Mutations in a minibinder against a clostridial DUF6973 protein

The target is a DUF6973 domain-containing protein from Clostridia.

Target sequence: MFVLNEQELFNQNLIKGLKAIWAGYKADTEDREKYNDSVLHNGNGDAFRHAYWNALMVKYIDYSWAYDWATAHEEGATGQPAIEKEMDLYNNMMGRTLVLGNESKSDEEIADIIQNAVRNGKMKRIVDNKLVPTNSEGEK

Starting binder sequence: FLNFEETYQEFKKTLKLLKENRKELKRQLKFYKKLLKESGGGDKEAKKKIKKAKRILKLNAANIKTDEELREDFLEEARRRSQ

Backbone model:
């Protein structure tokens, strides 16, 4: 028999997980609308997707939960090169940082903030197995 | 990251889990109400459990509504992008 405290925690955590899944879906689809396929993996689109995902999780849930969820996601990815994990963790952090003070803005406004940061070199991508600043390559 | 179908299934799975949890909470509430009645109203622990179960049911109901609203937003977003 489950105690009521455990059922309360279940309800609290389940909806946060759903919000994180929704944030992931929105980040992926917005990424594909804003960026060419050529930059979706390890390029500027990869940076946009990870940062926007984290920004939305902060907006929908809170900073601490977004940090824990995103970090667990990256650490749970088996077979991923260490440099890709490093890039993803950095871009995740940038998304969480950029949304602070902007949590009341629309999802679309936040996406624009994230894309501007990517365009202006504030995030990381991989070129020739090296972490380099992002740019506008592959924007639609 | 999940595709459209996978995301839709997560909303459905989560709603199913929330509804199953609602059913269990209602069973526990009924059980504690029965204990209180059998005690003639003197079972203070049953009263405490009843109050807590009602609070959690309100949270659960809000979560079910949130799940349904997010699902509708998801479907609307998918339709808009297909234009």

All structures and binding effects described here are computed, and none is measured.

Round 1. F11V/L18N alters the binder's first helix, where Phe11 lies against target Leu18 and Trp22 and binder Leu18 against target Leu14. The variant is a poorer predicted binder than the starting design, which remains the incumbent. It cannot be placed reliably on the target, so its contacts are unknown. Both mutations remove nonpolar surface facing a hydrophobic patch, and either could be responsible.

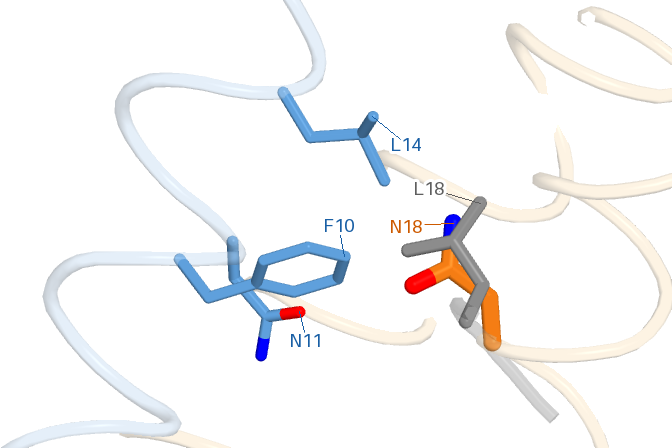
L18N near target Phe10, Asn11 and Leu14, with the old side chain in gray, the new one in orange and target residues in blue. Each close-up shows one of several predicted models, with close polar atoms joined by dashes; the discussion ignores those that don't recur across predictions.

Round 2. L18R/T66D replaces binder Leu18, which touches target Leu14, and Thr66, which touches target Ile15 from the second helix. The predicted effect is negative. No dependable binding mode emerges. Each mutation puts a charge beside an aliphatic side chain, where shedding water is probably costly.

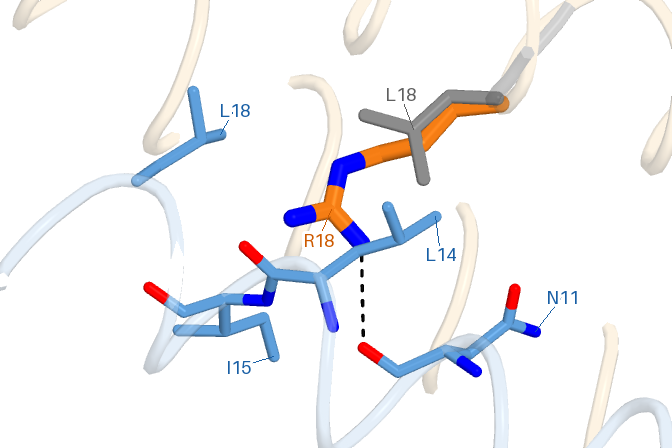
L18R with target Asn11, Leu14, Ile15 and Leu18.

Round 3. K52M/N63A removes two polar groups. Binder Lys52 contacts target Leu4 and hydrogen-bonds to Asn5, while binder Asn63 bonds to the backbone of target Asn11 and contacts Ile15. Predicted binding is essentially unchanged, and the incumbent stays. Met52 and Ala63 keep the packing but lose both hydrogen bonds, and binder Thr66 leaves target Ile15. New contacts may compensate: binder Phe11 reaches target Ile21, and binder Asn21 and Ile56 engage target Gln7.

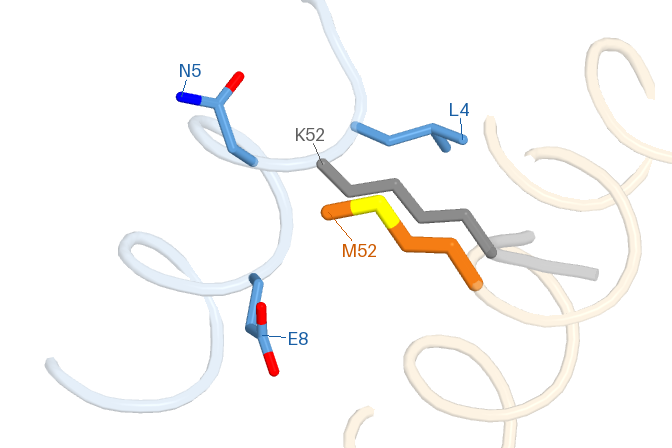
K52M beside target Leu4, Asn5 and Glu8.

Round 4. K52S/N60Q shortens binder Lys52, next to target Leu4 and Asn5, and lengthens binder Asn60, which hydrogen-bonds to target Asn11. This design is predicted to bind more weakly. Its position on the target is uncertain. Serine may be too short to cover Leu4, or glutamine may carry its amide past Asn11, and the pair does not separate these possibilities.

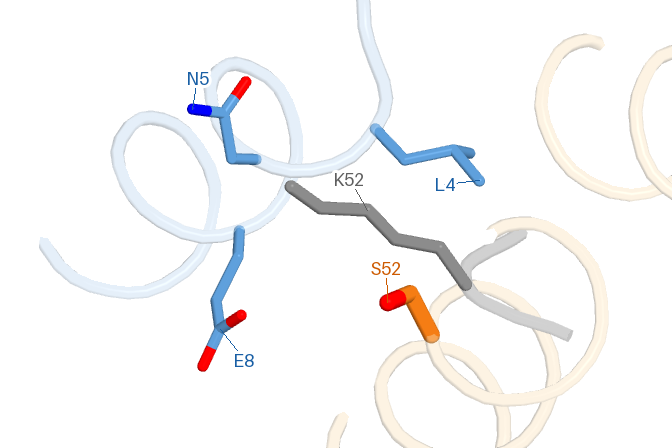
K52S beside target Leu4, Asn5 and Glu8.

Round 5. L18W/A53D changes binder Leu18, which rests on target Leu14, and binder Ala53, which rests on target Leu4. The result is a poorer predicted binder, without a trustworthy model of the complex. The indole may be too large for the site, and a carboxylate is likely a poor neighbor for Leu4.

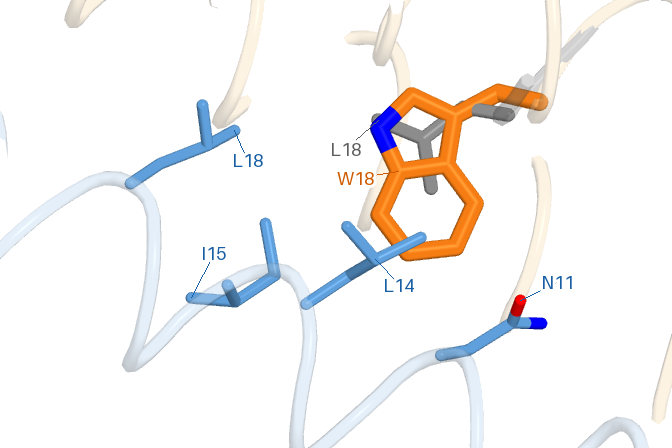
L18W with target Asn11, Leu14, Ile15 and Leu18.

Round 6. N3T/L17Q replaces Asn3, a binder loop residue that only grazes target Tyr25, and Leu17, which contacts target Leu14 from the first helix. The variant is predicted to bind far more tightly and becomes the incumbent, so both mutations carry forward. Thr3 has no consistent partner, and Gln17 still lies against Leu14. Binder Leu2 gains target Ile21, and binder Asn63 bonds to target Gln12. Meanwhile, target Asn11 loses its contacts with binder Asn21 and Leu59, and binder Lys52 keeps its bond to target Asn5 but no longer packs against it. Glutamine may cover Leu14 with its methylenes while exposing its amide to water, and threonine may reposition the loop. Neither mutation is isolated, and the contacts do not explain the size of the gain.

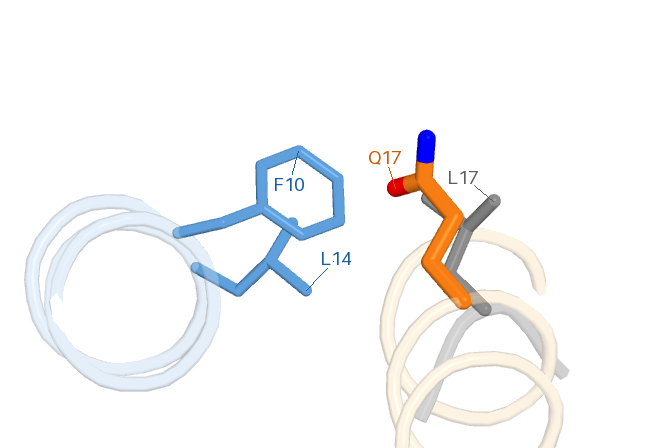
L17Q with target Phe10 and Leu14.

Round 7. L59F enlarges binder Leu59, which in the incumbent sits against target Glu8. The predicted effect is strongly negative. Phe59 lies against target Asn11 and Gln12 instead, and the bond from binder Asn63 to Gln12 disappears. The ring probably intrudes on a polar cluster whose hydrogen bonds it cannot replace.

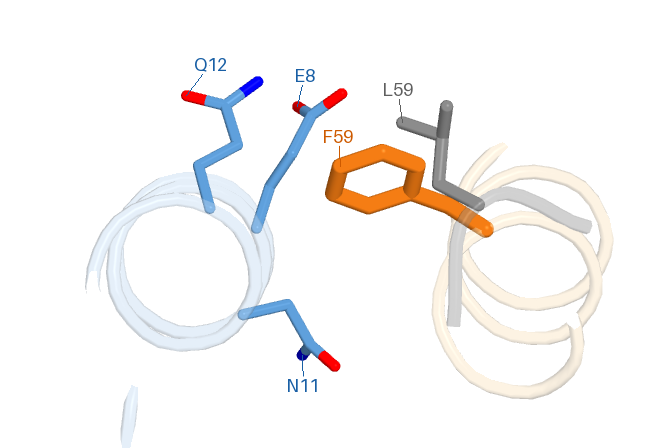
L59F with target Glu8, Asn11 and Gln12.

Round 8. D67F substitutes an aromatic ring for binder Asp67, which contacts target Leu18. The design is predicted to bind far worse, and its placement is unresolved. Although phenylalanine suits a leucine neighbor chemically, there is probably too little room for it here.

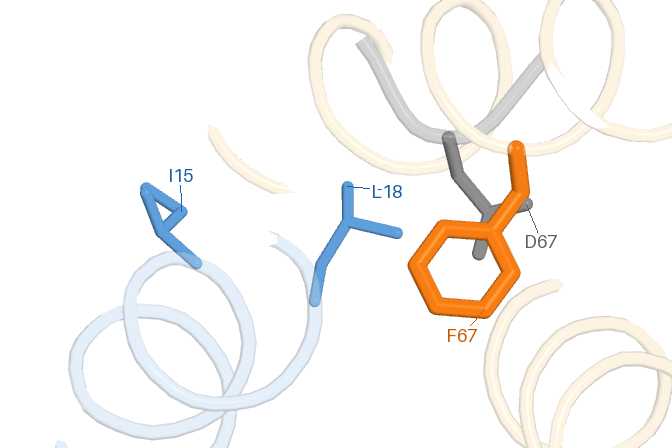
D67F beside target Ile15 and Leu18.

Round 9. L59P/N60Q alters adjacent binder residues, Leu59 against target Glu8 and Asn60 bonded to target Asn11. This is a much poorer predicted binder, with no reliable contacts to inspect. Proline lacks a backbone amide hydrogen and likely distorts the second helix. Gln60, also present in round 4, may contribute.

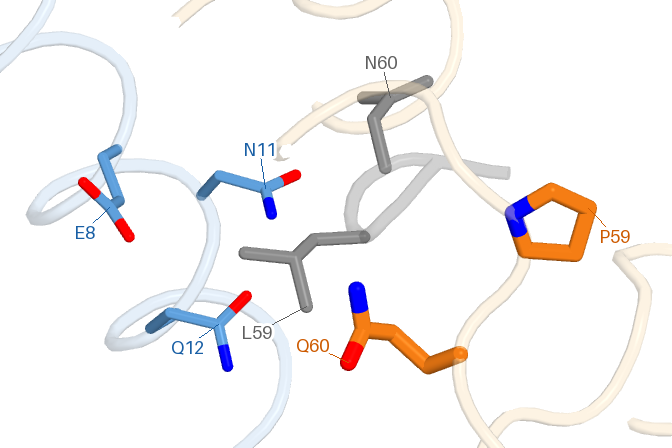
L59P/N60Q laid onto the incumbent's pose, with target Glu8, Asn11 and Gln12.

Round 10. K52F acts alone on binder Lys52, which touches target Leu4 and hydrogen-bonds to Asn5. The variant is predicted to bind more weakly. Phe52 contacts target Leu4, Asn5 and Glu8 but makes no hydrogen bond. Methionine also lacks that bond and is tolerated in round 3, alongside N63A, so the likelier difficulty is a rigid ring at a partly polar site that suits a long, flexible chain.

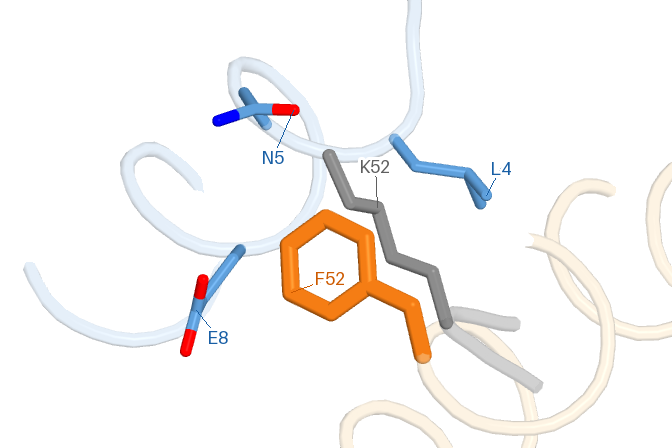
K52F beside target Leu4, Asn5 and Glu8.

Round 11. F74D/E77Q changes binder Phe74, which nestles against target Trp22 and Tyr25, and binder Glu77, which lightly brushes those residues and target Thr29. The predicted effect is large and negative. The complex has no well-defined arrangement. Exchanging an aromatic ring for a charge beside two target aromatics is the more plausible cause, although E77Q cannot be excluded.

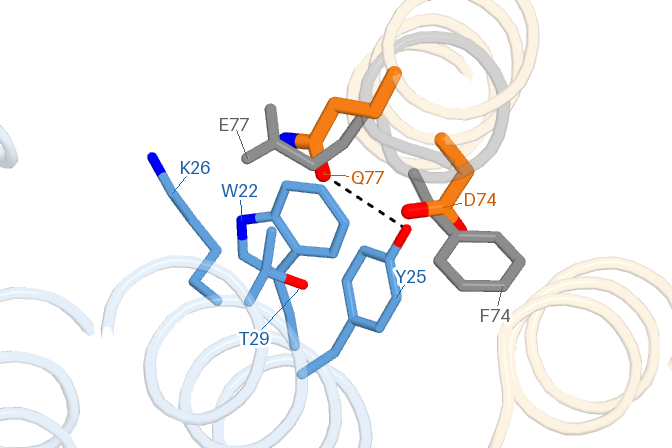
F74D/E77Q with target Trp22, Tyr25, Lys26 and Thr29.

Round 12. N63S/D73S shortens binder Asn63, which bonds to target Gln12 and touches Ile15, and binder Asp73, which touches target Trp22. The design is predicted to bind much more weakly. Both serines keep their packing partners, Ser63 bonds to target Asn11 instead of Gln12, and binder Leu70 gains target Leu18. The Gln12 bond, also lost in round 7, may matter, and the tolerated alanine of round 3 replaces an asparagine that lacks it. Even so, these modest contact changes explain the result only in part.

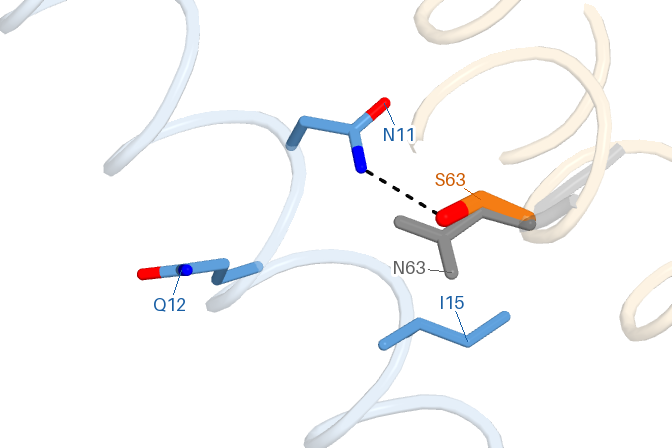
N63S with target Asn11, Gln12 and Ile15.

Round 13. L25F adds bulk at binder Leu25, which meets target Gln7 from the first helix. The variant is a far poorer predicted binder and cannot be positioned with confidence. The space beside Gln7 probably accommodates leucine but not a longer, flat ring.

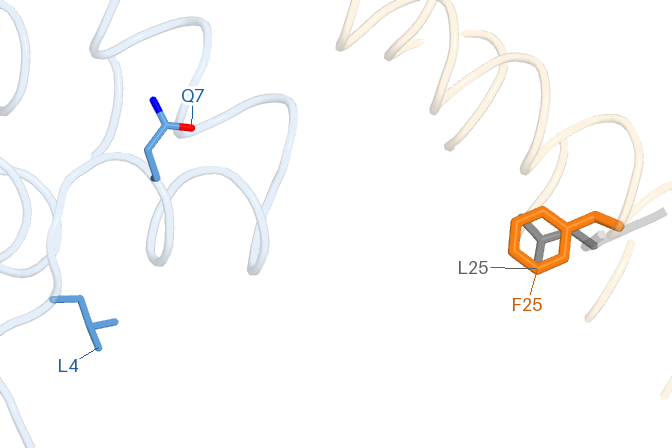
L25F beside target Leu4 and Gln7.

Round 14. Q28N/R80D affects binder Gln28, hydrogen-bonded to the backbone of target Phe2, and binder Arg80, salt-bridged to target Glu33. This pair is predicted to bind worse. Asn28 bonds to target Gln7 instead, and Asp80 has no lasting contact. The shorter reach of the amide, the lost salt bridge or both may be responsible, apparently outweighing relief of a close approach between the positive charges of binder Arg81 and target Arg32.

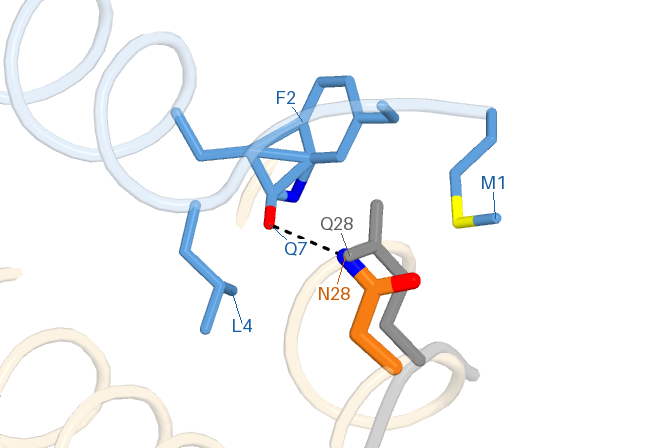
Q28N with target Met1, Phe2, Leu4 and Gln7.

Round 15. N60H replaces binder Asn60, the hydrogen-bond partner of target Asn11. The predicted effect is strongly negative, and no credible bound structure results. Histidine can form hydrogen bonds, but its ring probably cannot match the compact geometry of asparagine. This reading also fits both variants carrying the longer Gln60.

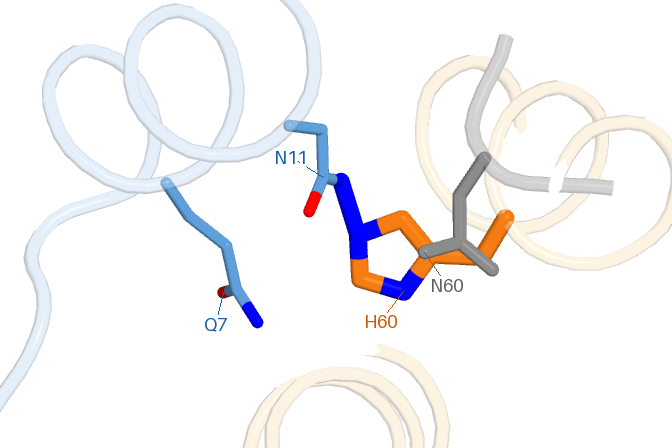
N60H beside target Gln7 and Asn11.

Round 16. D67A trims binder Asp67, which lies against target Leu18. The variant is predicted to bind better and becomes the incumbent. Ala67 makes only marginal contact with target Ile15 and Leu18, while binder Phe1 gains target His50 and binder Asn63 adds a bond to target Asn11. Taken with round 8, this suggests that the benefit comes from removing a charge from a hydrophobic patch without adding bulk.

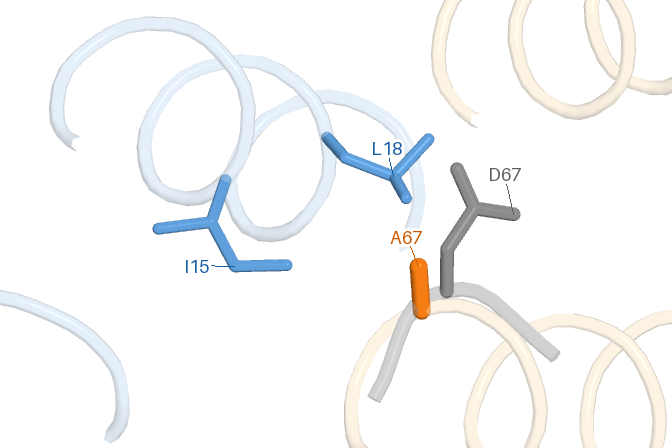
D67A beside target Ile15 and Leu18.

The best design overall is N3T/L17Q/D67A. It is a far better predicted binder than the starting design, and its interface is modelled with confidence.

Final binder sequence: FLTFEETYQEFKKTLKQLKENRKELKRQLKFYKKLLKESGGGDKEAKKKIKKAKRILKLNAANIKTAEELREDFLEEARRRSQ

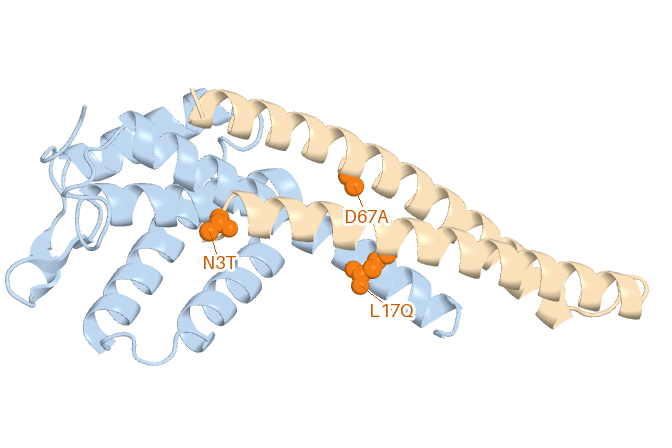
The whole final complex, with the target in pale blue, the binder in pale orange and the side chains changed by N3T/L17Q/D67A as orange spheres.

The predictions favor a binder that covers the target's nonpolar helical surface with uncharged side chains of closely matched size. Binder Phe11, Thr14, Gln17 and Leu18 cover target Leu14 and Leu18, binder Thr66 meets target Ile15, and binder Phe74 meets target Trp22 and Tyr25. Binder Ala53 and Ile56 sit against target Leu4, while binder Phe1 reaches target Gly24, Arg49, His50 and Trp53. Support for these positions comes from paired mutations or modelled contacts alone. Single mutations favor a small, neutral residue at binder position 67 and leucine over phenylalanine at 25 and 59.

At the polar sites, the predictions favor side chains with the reach to hydrogen-bond: binder Asn60 for target Asn11, probably Asn63 for target Asn11 and Gln12, and possibly Gln28 for the backbone of target Phe2. A long, flexible chain appears to suit binder position 52, and a positive charge at 80 may help near target Glu33. The predictions argue against charges facing the hydrophobic surface, proline within the second helix, and new rings at binder positions 25, 52, 59, 60 and 67.